# Substitutions at the interface of a minibinder with a hemerythrin-like protein

The target is a hemerythrin-like domain-containing protein from Rhodobacterales.

Target sequence: MNAYSDLSMKSEDVLRVELEEFRREHRDLDEAIRALQDKGTADQLMVQRLKKKKLWLRDMIARIEDRLYPDIIA

Starting binder sequence: SRRIRELEAEIARLMRELSEMARRNGDARVIYDLMRRIAREGARQPNPVQLIVLLARIIRVLRMLIEILAESEAERAAAQ

Here is the predicted structure of the unmutated complex.
């Protein structure tokens, strides 16, 4: 089962665990991007790929947040 | 425990791979220093269940970063 694509079938407890996992991965990836950009010599294709994965994580986080807290208007 | 030792061994293997990349790639050096700090801070987790979760997460992030570094290195070599 692809856990990232089948959010409607999961209990709230599973979704909260997945949300925390995605938030931590997003934080680690964001820290890596910032460290590379602060160095000032990073390969920009690599940075772009990292940013693309960061956006994917942001999207997954938003989907889980919408499932768990539907009163929040995006 | 055996599960924790297995995860730590995999992290050590991935860190060695990243270290070899860092000898030839300044971006890999930056990532190596960052992941070493994250792994060291994570090793302070006293709860063994939480430690397993944390170590597994570190492995996923390491694999992702190494893959992207390797792809970028191969693309730079092909463009020469």
């Amino acid at each position: 089962m692809n856990a990232y694509s089948d959010l409607s079938m999961k209990s709230e407890d599973v979704l909260r665990v997945e949300l925390e996992e995605f938030r931590r991965e997003h934080r680690d990836l964001d820290e890596a991007i910032r460290a590379l950009q602060d160095k000032g010599t990073a390969d920009q294709l690599m940075v772009q790929r990292l940013k693309k994965k960061k956006l994917w994580l942001r999207d997954m986080i938003a989907r889980i947040e919408d499932r768990l807290y539907p009163d929040i208007i995006a | 425990s055996r599960r924790i030792r297995e995860l730590e061994a995999e992290i050590a293997r991935l860190m060695r791979e990243l270290s070899e990349m860092a000898r030839r790639n300044g971006d890999a050096r930056v990532i190596y220093d960052l992941m070493r700090r994250i792994a060291r801070e994570g090793a302070r987790q006293p709860n063994p269940v939480q430690l397993i979760v944390l170590l597994a997460r570190i492995i996923r992030v390491l694999r992702m970063l190494i893959e992207i570094l390797a792809e970028s290195e191969a693309e730079r070599a092909a463009a020469q």

All structures and outcomes here are computational predictions, and none has been tested at the bench.

## The middle of binder helix 3

The first mutant combines V53K and M64I, and it outperforms the starting design in silico. Binder V53 has no consistent partner, while its lysine replacement just reaches target E21. Binder M64 rests against target L29 and K53, and the shorter isoleucine keeps only the contact with target K53. A positive charge near a glutamate may help, but neither substitution is tested alone. Both carry forward into the baseline, the best design so far, on which each new mutant is built and judged.

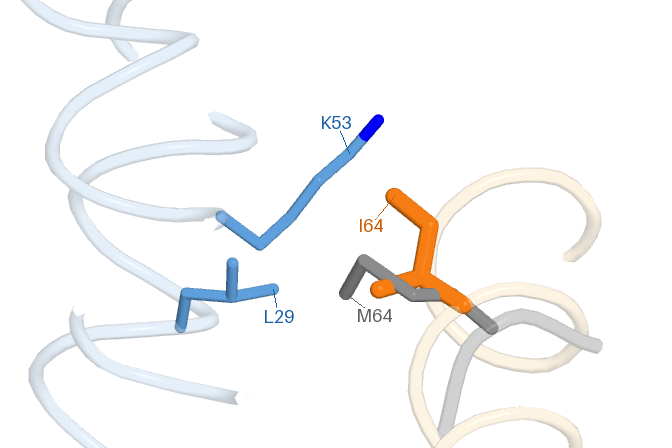
M64I beside target L29 and K53, with the old side chain in gray, the new one in orange and target residues in blue. Dashes in these pictures mark polar contacts in a single prediction; some don't hold up in repeat predictions, and the text doesn't count them.

With R60L and E71D, the design underperforms the baseline by a wide margin. Binder R60 forms salt bridges with target E21 and E25, and farther along helix 3, binder E71 pairs with target R49. The mutant cannot be placed reliably on the target. Leucine removes a charge and aspartate shortens the reach of another, so either could contribute.

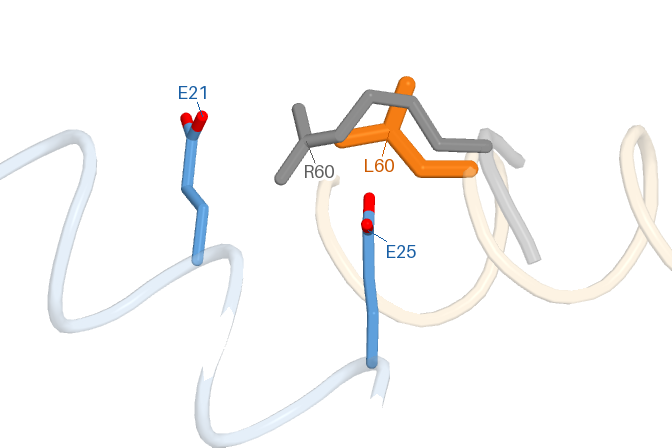
R60L with target E21 and E25.

V61N also underperforms heavily. Binder V61 lies against target E25 and D28, whereas the asparagine mutant has no dependable binding orientation. Even acidic residues offer nonpolar carbon atoms for a valine to cover. Asparagine is polar and a poor helix former, and may be less able to provide that cover.

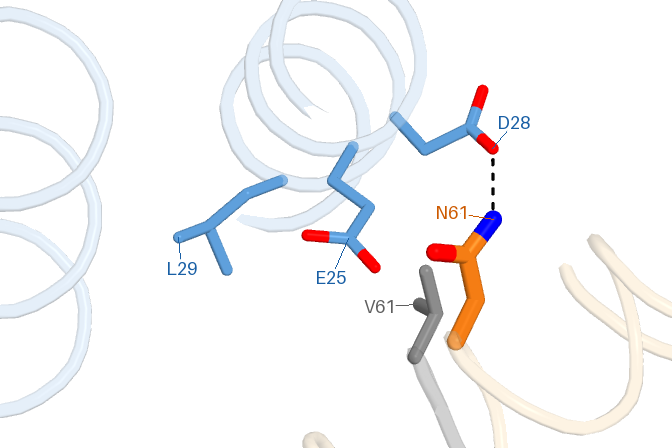
V61N near target E25, D28 and L29.

## Binder helix 2 around target L36

The V30D mutant falls far below the baseline in silico. Binder V30 nestles against target A35, L36 and K39, and with aspartate the arrangement of the complex becomes uncertain. The target lysine might look like a partner for an acid, but the cost of burying a carboxylate against alanine and leucine probably outweighs any attraction.

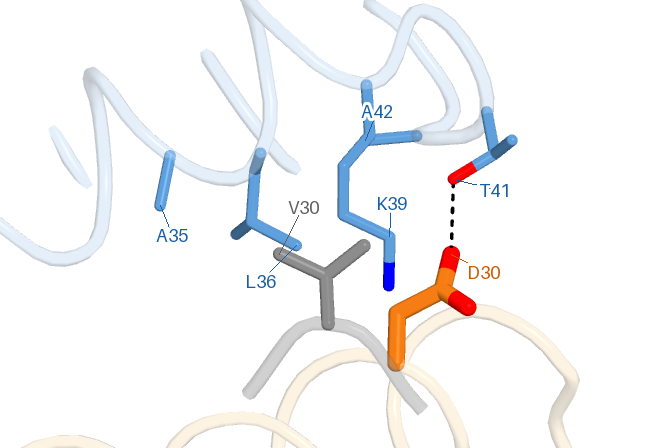
V30D among target A35, L36, K39, T41 and A42.

At the next position, I31Y underperforms severely. Binder I31 makes hydrophobic contact with target A32 and L36, and no convincing complex emerges for the mutant. The tyrosine ring and its hydroxyl may be too much for a space where the helices come close.

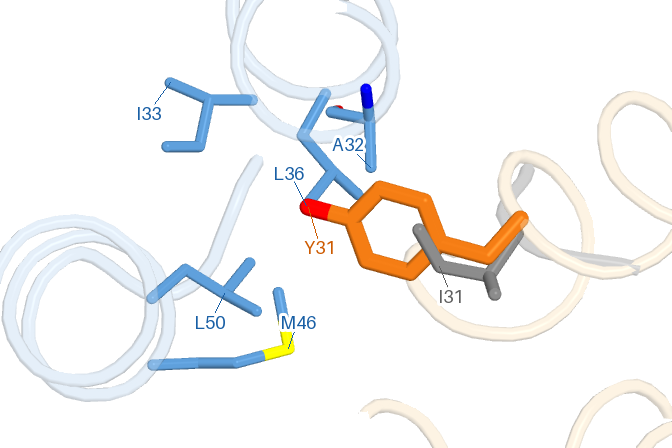
I31Y overlaid on the baseline pose, with target A32, I33, L36, M46 and L50.

## Binder helix 3 opposite target R24 and M46

R57Y underperforms the baseline by a large amount. Binder R57 lies along target R24 and E25, despite sharing a positive charge with R24. Tyrosine keeps this packing and adds hydrogen bonds to the target's R24 backbone and to its D28. Elsewhere, however, binder R60 loses its salt bridge to target E21, binder V61 leaves target D28, and binder I64 leaves target K53. Accommodating the ring seems to disturb the fit along the helix.

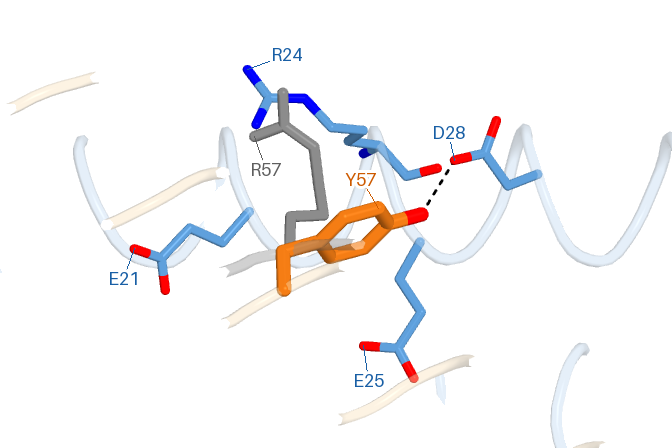
R57Y facing target E21, R24, E25 and D28.

Marked underperformance follows L69G as well. Binder L69 sits against target M46, which glycine hardly reaches. Binder I68 gains contact with target K53, while binder D27 comes close to the like charge of target D43. Lost hydrophobic cover on the methionine is a likely cause, and glycine may also loosen the helix.

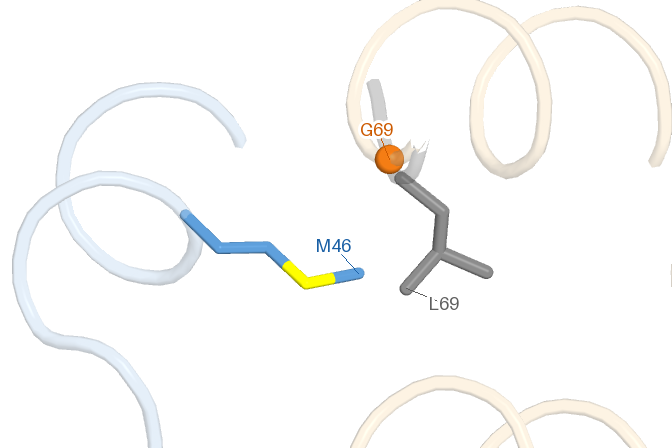
L69G next to target M46.

## The face shared by binder helices 2 and 3

I31G strongly underperforms in silico. It removes the binder side chain that meets target A32 and L36, leaving the binder's placement in doubt. Since both tyrosine and glycine fare poorly here, the site appears to favor an aliphatic side chain of intermediate size.

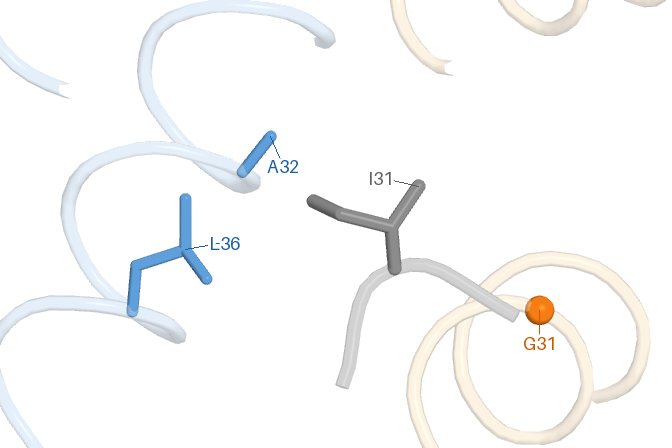
I31G overlaid on the baseline pose, with target A32 and L36.

The double mutant L34Y and S72Y lands far below the baseline. Binder L34, on helix 2, contacts target E31 and A32, and binder S72, on helix 3, contacts target M46. With both tyrosines present, the prediction settles on no trustworthy complex. Crowding is plausible at either site, and this pair does not separate them.

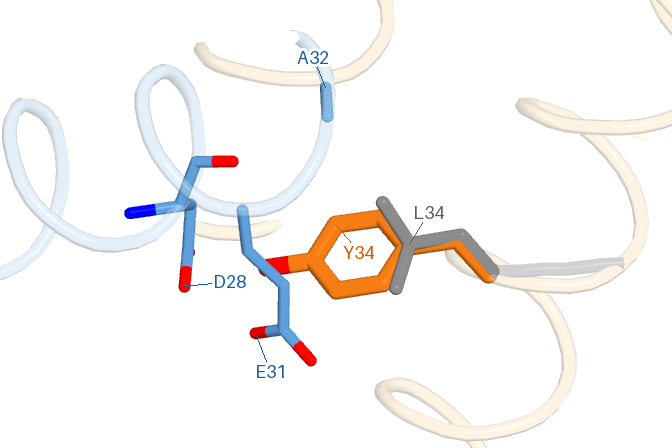
L34Y superimposed on the baseline pose, near target D28, E31 and A32.

Together, I68M and L69K underperform badly. Binder I68 fits against target M46, R49 and L50, and binder L69 shares the methionine. The mutant's position is too uncertain for its contacts to be read. A charge at position 69 may spoil the same hydrophobic contact that glycine removes, although an effect of I68M cannot be excluded.

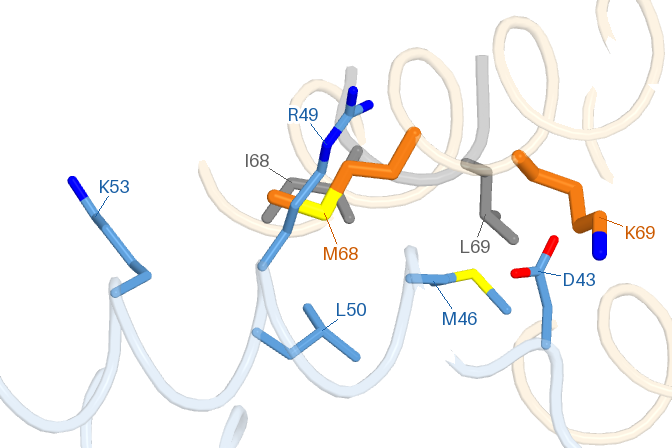
I68M and L69K with target D43, M46, R49, L50 and K53.

Pairing D27E with R57K gives a mutant that greatly underperforms the baseline. Binder D27 tucks against target L36, A42 and M46 and hydrogen-bonds to the backbone of target D43. Glutamate preserves these contacts but brings its charge close to that of D43. Binder K57 forms a salt bridge with target E20 and lies against target E21 and R24, giving up the arginine's contact with target E25. The bridge from binder E71 to target R49 also disappears. Both the repulsion and the shifted packing could matter.

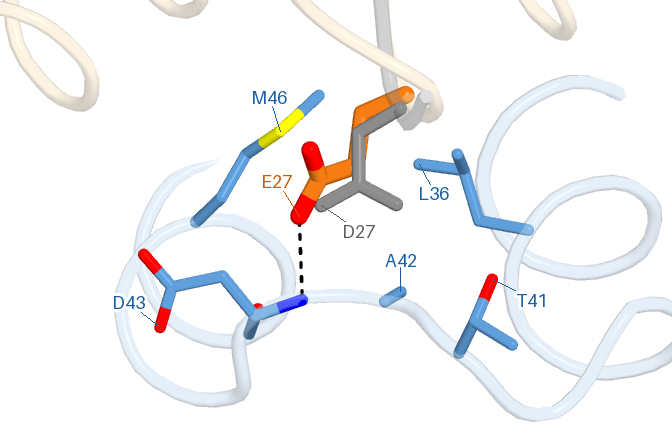
D27E surrounded by target L36, T41, A42, D43 and M46.

I38T with L69P underperforms by a wide margin. Binder I38 only grazes target D28 and E31, whereas binder L69 covers target M46, and the mutant yields no reliable bound arrangement. Proline is the stronger suspect, since it lacks the backbone amide hydrogen that a helix needs, but the threonine is not tested separately.

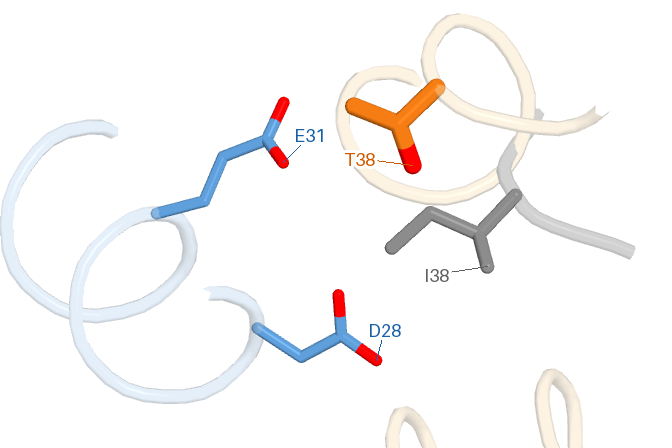
I38T overlaid on the baseline pose, with target D28 and E31.

On its own, R57K again underperforms sharply in silico. Binder R57 rests on target R24 and E25, while the lysine mutant cannot be positioned with confidence. This substitution is therefore harmful even without D27E. Positive charge alone seems insufficient, and arginine's length and flat guanidinium group may supply a fit that neither lysine nor tyrosine reproduces.

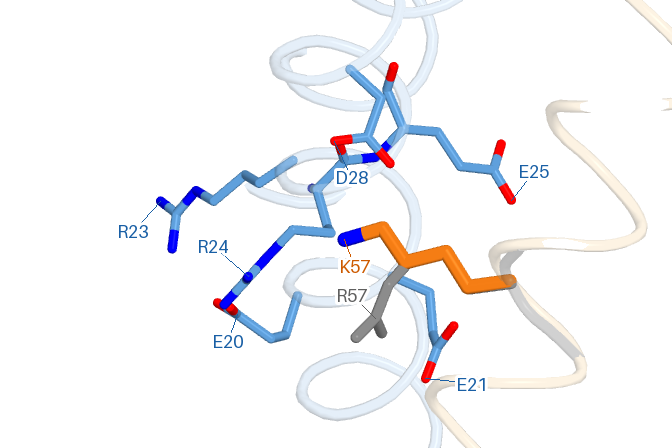
R57K superimposed on the baseline pose, with target E20, E21, R23, R24, E25 and D28.

The mutant carrying R37Q and I38N performs about level with the baseline. Glutamine gives up the salt bridge between binder R37 and target E31 and finds no regular partner. Binder N38 skims target E31, much as the isoleucine skims target D28 and E31, and binder R57 now lies near the like charge of target R27. This edge of helix 2 appears tolerant, but neither substitution is kept.

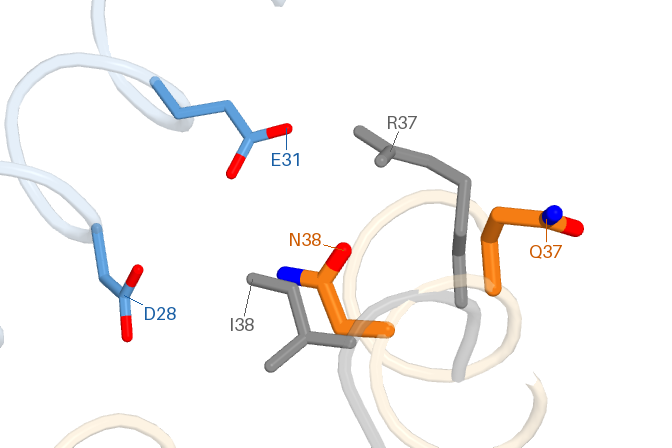
R37Q and I38N beside target D28 and E31.

## Binder position 68 and target R49 and K53

I68E outperforms the baseline in silico. Binder I68 offers only packing against target M46, R49 and L50. Glutamate lies against target R49, L50 and K53, forms salt bridges with the arginine and lysine, and adds a backbone hydrogen bond with R49. Binder L65 also gains contact with target A32 and L50. Against this, binder E71 loses its bridge to target R49, and binder E75 approaches the like charge of target D43. Glutamate probably suits the site because its carbon stem can pack while its tip meets the positive charges. I68E joins the baseline.

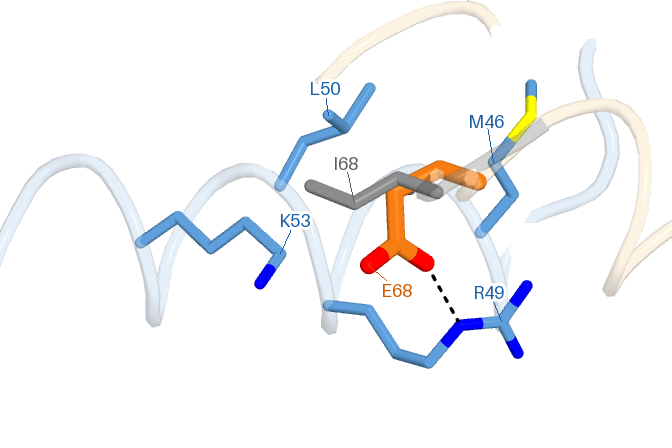
I68E among target M46, R49, L50 and K53.

Against this updated baseline, D27I with E68M underperforms drastically. No credible complex is predicted. Isoleucine cannot make the side-chain hydrogen bond from binder D27 to the backbone of target D43, and methionine cannot replace the salt bridges from binder E68 to target R49 and K53. Either loss could explain the result.

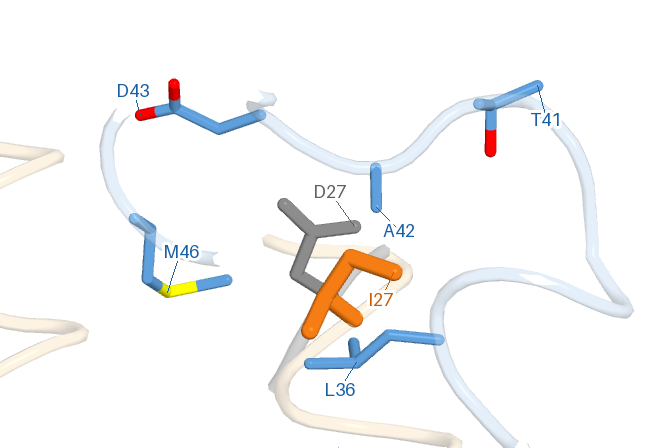
D27I overlaid on the baseline pose, with target L36, T41, A42, D43 and M46.

The single substitution E68L also underperforms by a large margin. Leucine contacts target M46, R49 and L50, as isoleucine does, but forfeits the glutamate's salt bridges. Binder E71 recovers its bridge to target R49, while binder D27 parts from target M46, binder R37 from target E31, and binder L65 from target A32. The comparison supports a preference for negative charge over hydrophobic bulk alone at this position.

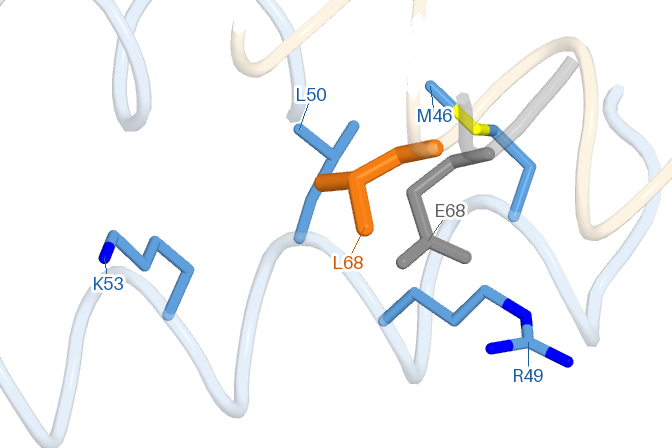
E68L with target M46, R49, L50 and K53.

## The two ends of the helix 3 contact surface

With L54D, the design outperforms the baseline. Binder L54 has no persistent target contact, and the aspartate sits near target E21, a like charge, so its own contacts do not explain the gain. Elsewhere, binder Q50 acquires a hydrogen bond to target E21 and binder I38 settles against target D28. A small adjustment in how the binder sits may be responsible. L54D is carried forward.

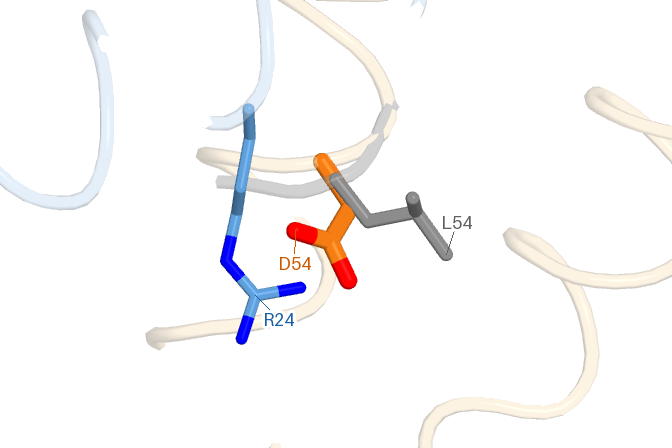
L54D shown with target R24.

S72Y, now without L34Y, underperforms heavily in silico. Binder S72 hydrogen-bonds to target D43 and touches target M46. Tyrosine retains both interactions and spreads over target D43 and L45, while binder V61 gains contact with target E25 and binder E71 bridges to target R49. Toward the other end of the interface, binder Q50 and K53 both lose target E21, and binder I38 loses target D28. The ring may tilt the binder, buying local contact at a distant cost, and serine stays.

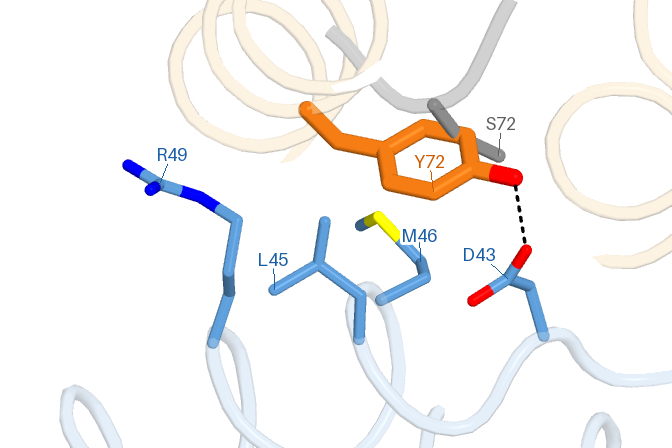
S72Y near target D43, L45, M46 and R49.

## The interface as a whole

The best design of the series carries V53K, L54D, M64I and I68E. It far outperforms the starting design in silico, and its interface is predicted with confidence.

Final binder sequence: SRRIRELEAEIARLMRELSEMARRNGDARVIYDLMRRIAREGARQPNPVQLIKDLARIIRVLRILIEELAESEAERAAAQ

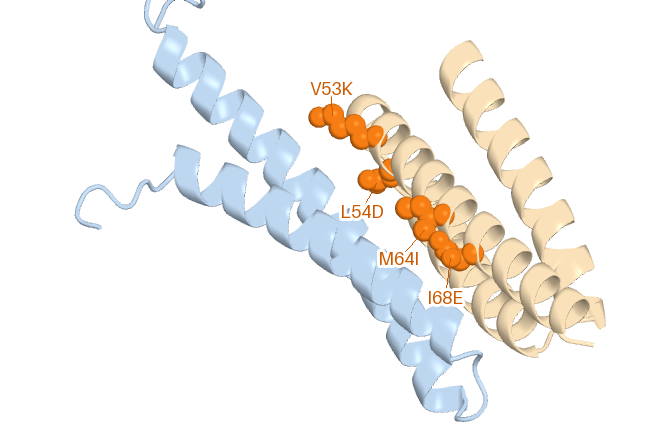
The whole final complex, with the target in pale blue, the binder in pale orange and side chains that differ from the start as orange spheres.

The predictions favor a binder with closely fitted aliphatic side chains at the center of its interface. On helix 2, binder V30, I31 and L34 cover the target surface around A32, A35 and L36. On helix 3, binder V61 meets target D28, binder I64 meets target K53, binder L65 meets target A32 and L50, and binder L69 covers target M46. Single substitutions give the clearest support for valine at binder positions 30 and 61, isoleucine at 31 and leucine at 69.

Around this center, the favored charges largely complement the target. Glutamate at binder position 68 pairs with target R49 and K53, and arginines at 57 and 60 pair with target D28 and E25, respectively. Short polar side chains, binder D27 and S72, hydrogen-bond with target D43. The best design also has lysine at binder position 53 and aspartate at 54, both near target E21, although the aspartate's benefit seems indirect. The evidence for binder positions 27, 34, 53, 60 and 64 comes only from paired substitutions, and positions 37 and 38 tolerate the polar pair tried.

The predictions disfavor tyrosine at binder positions 31, 57 and 72, glycine at 31 and 69, aspartate at 30, asparagine at 61, lysine at 57, and a purely hydrophobic residue at 68. Proline within helix 3 is also a likely liability. Extra local contacts are not enough when the rest of the interface loosens, so each substitution is best judged by the modelled fit along both helices.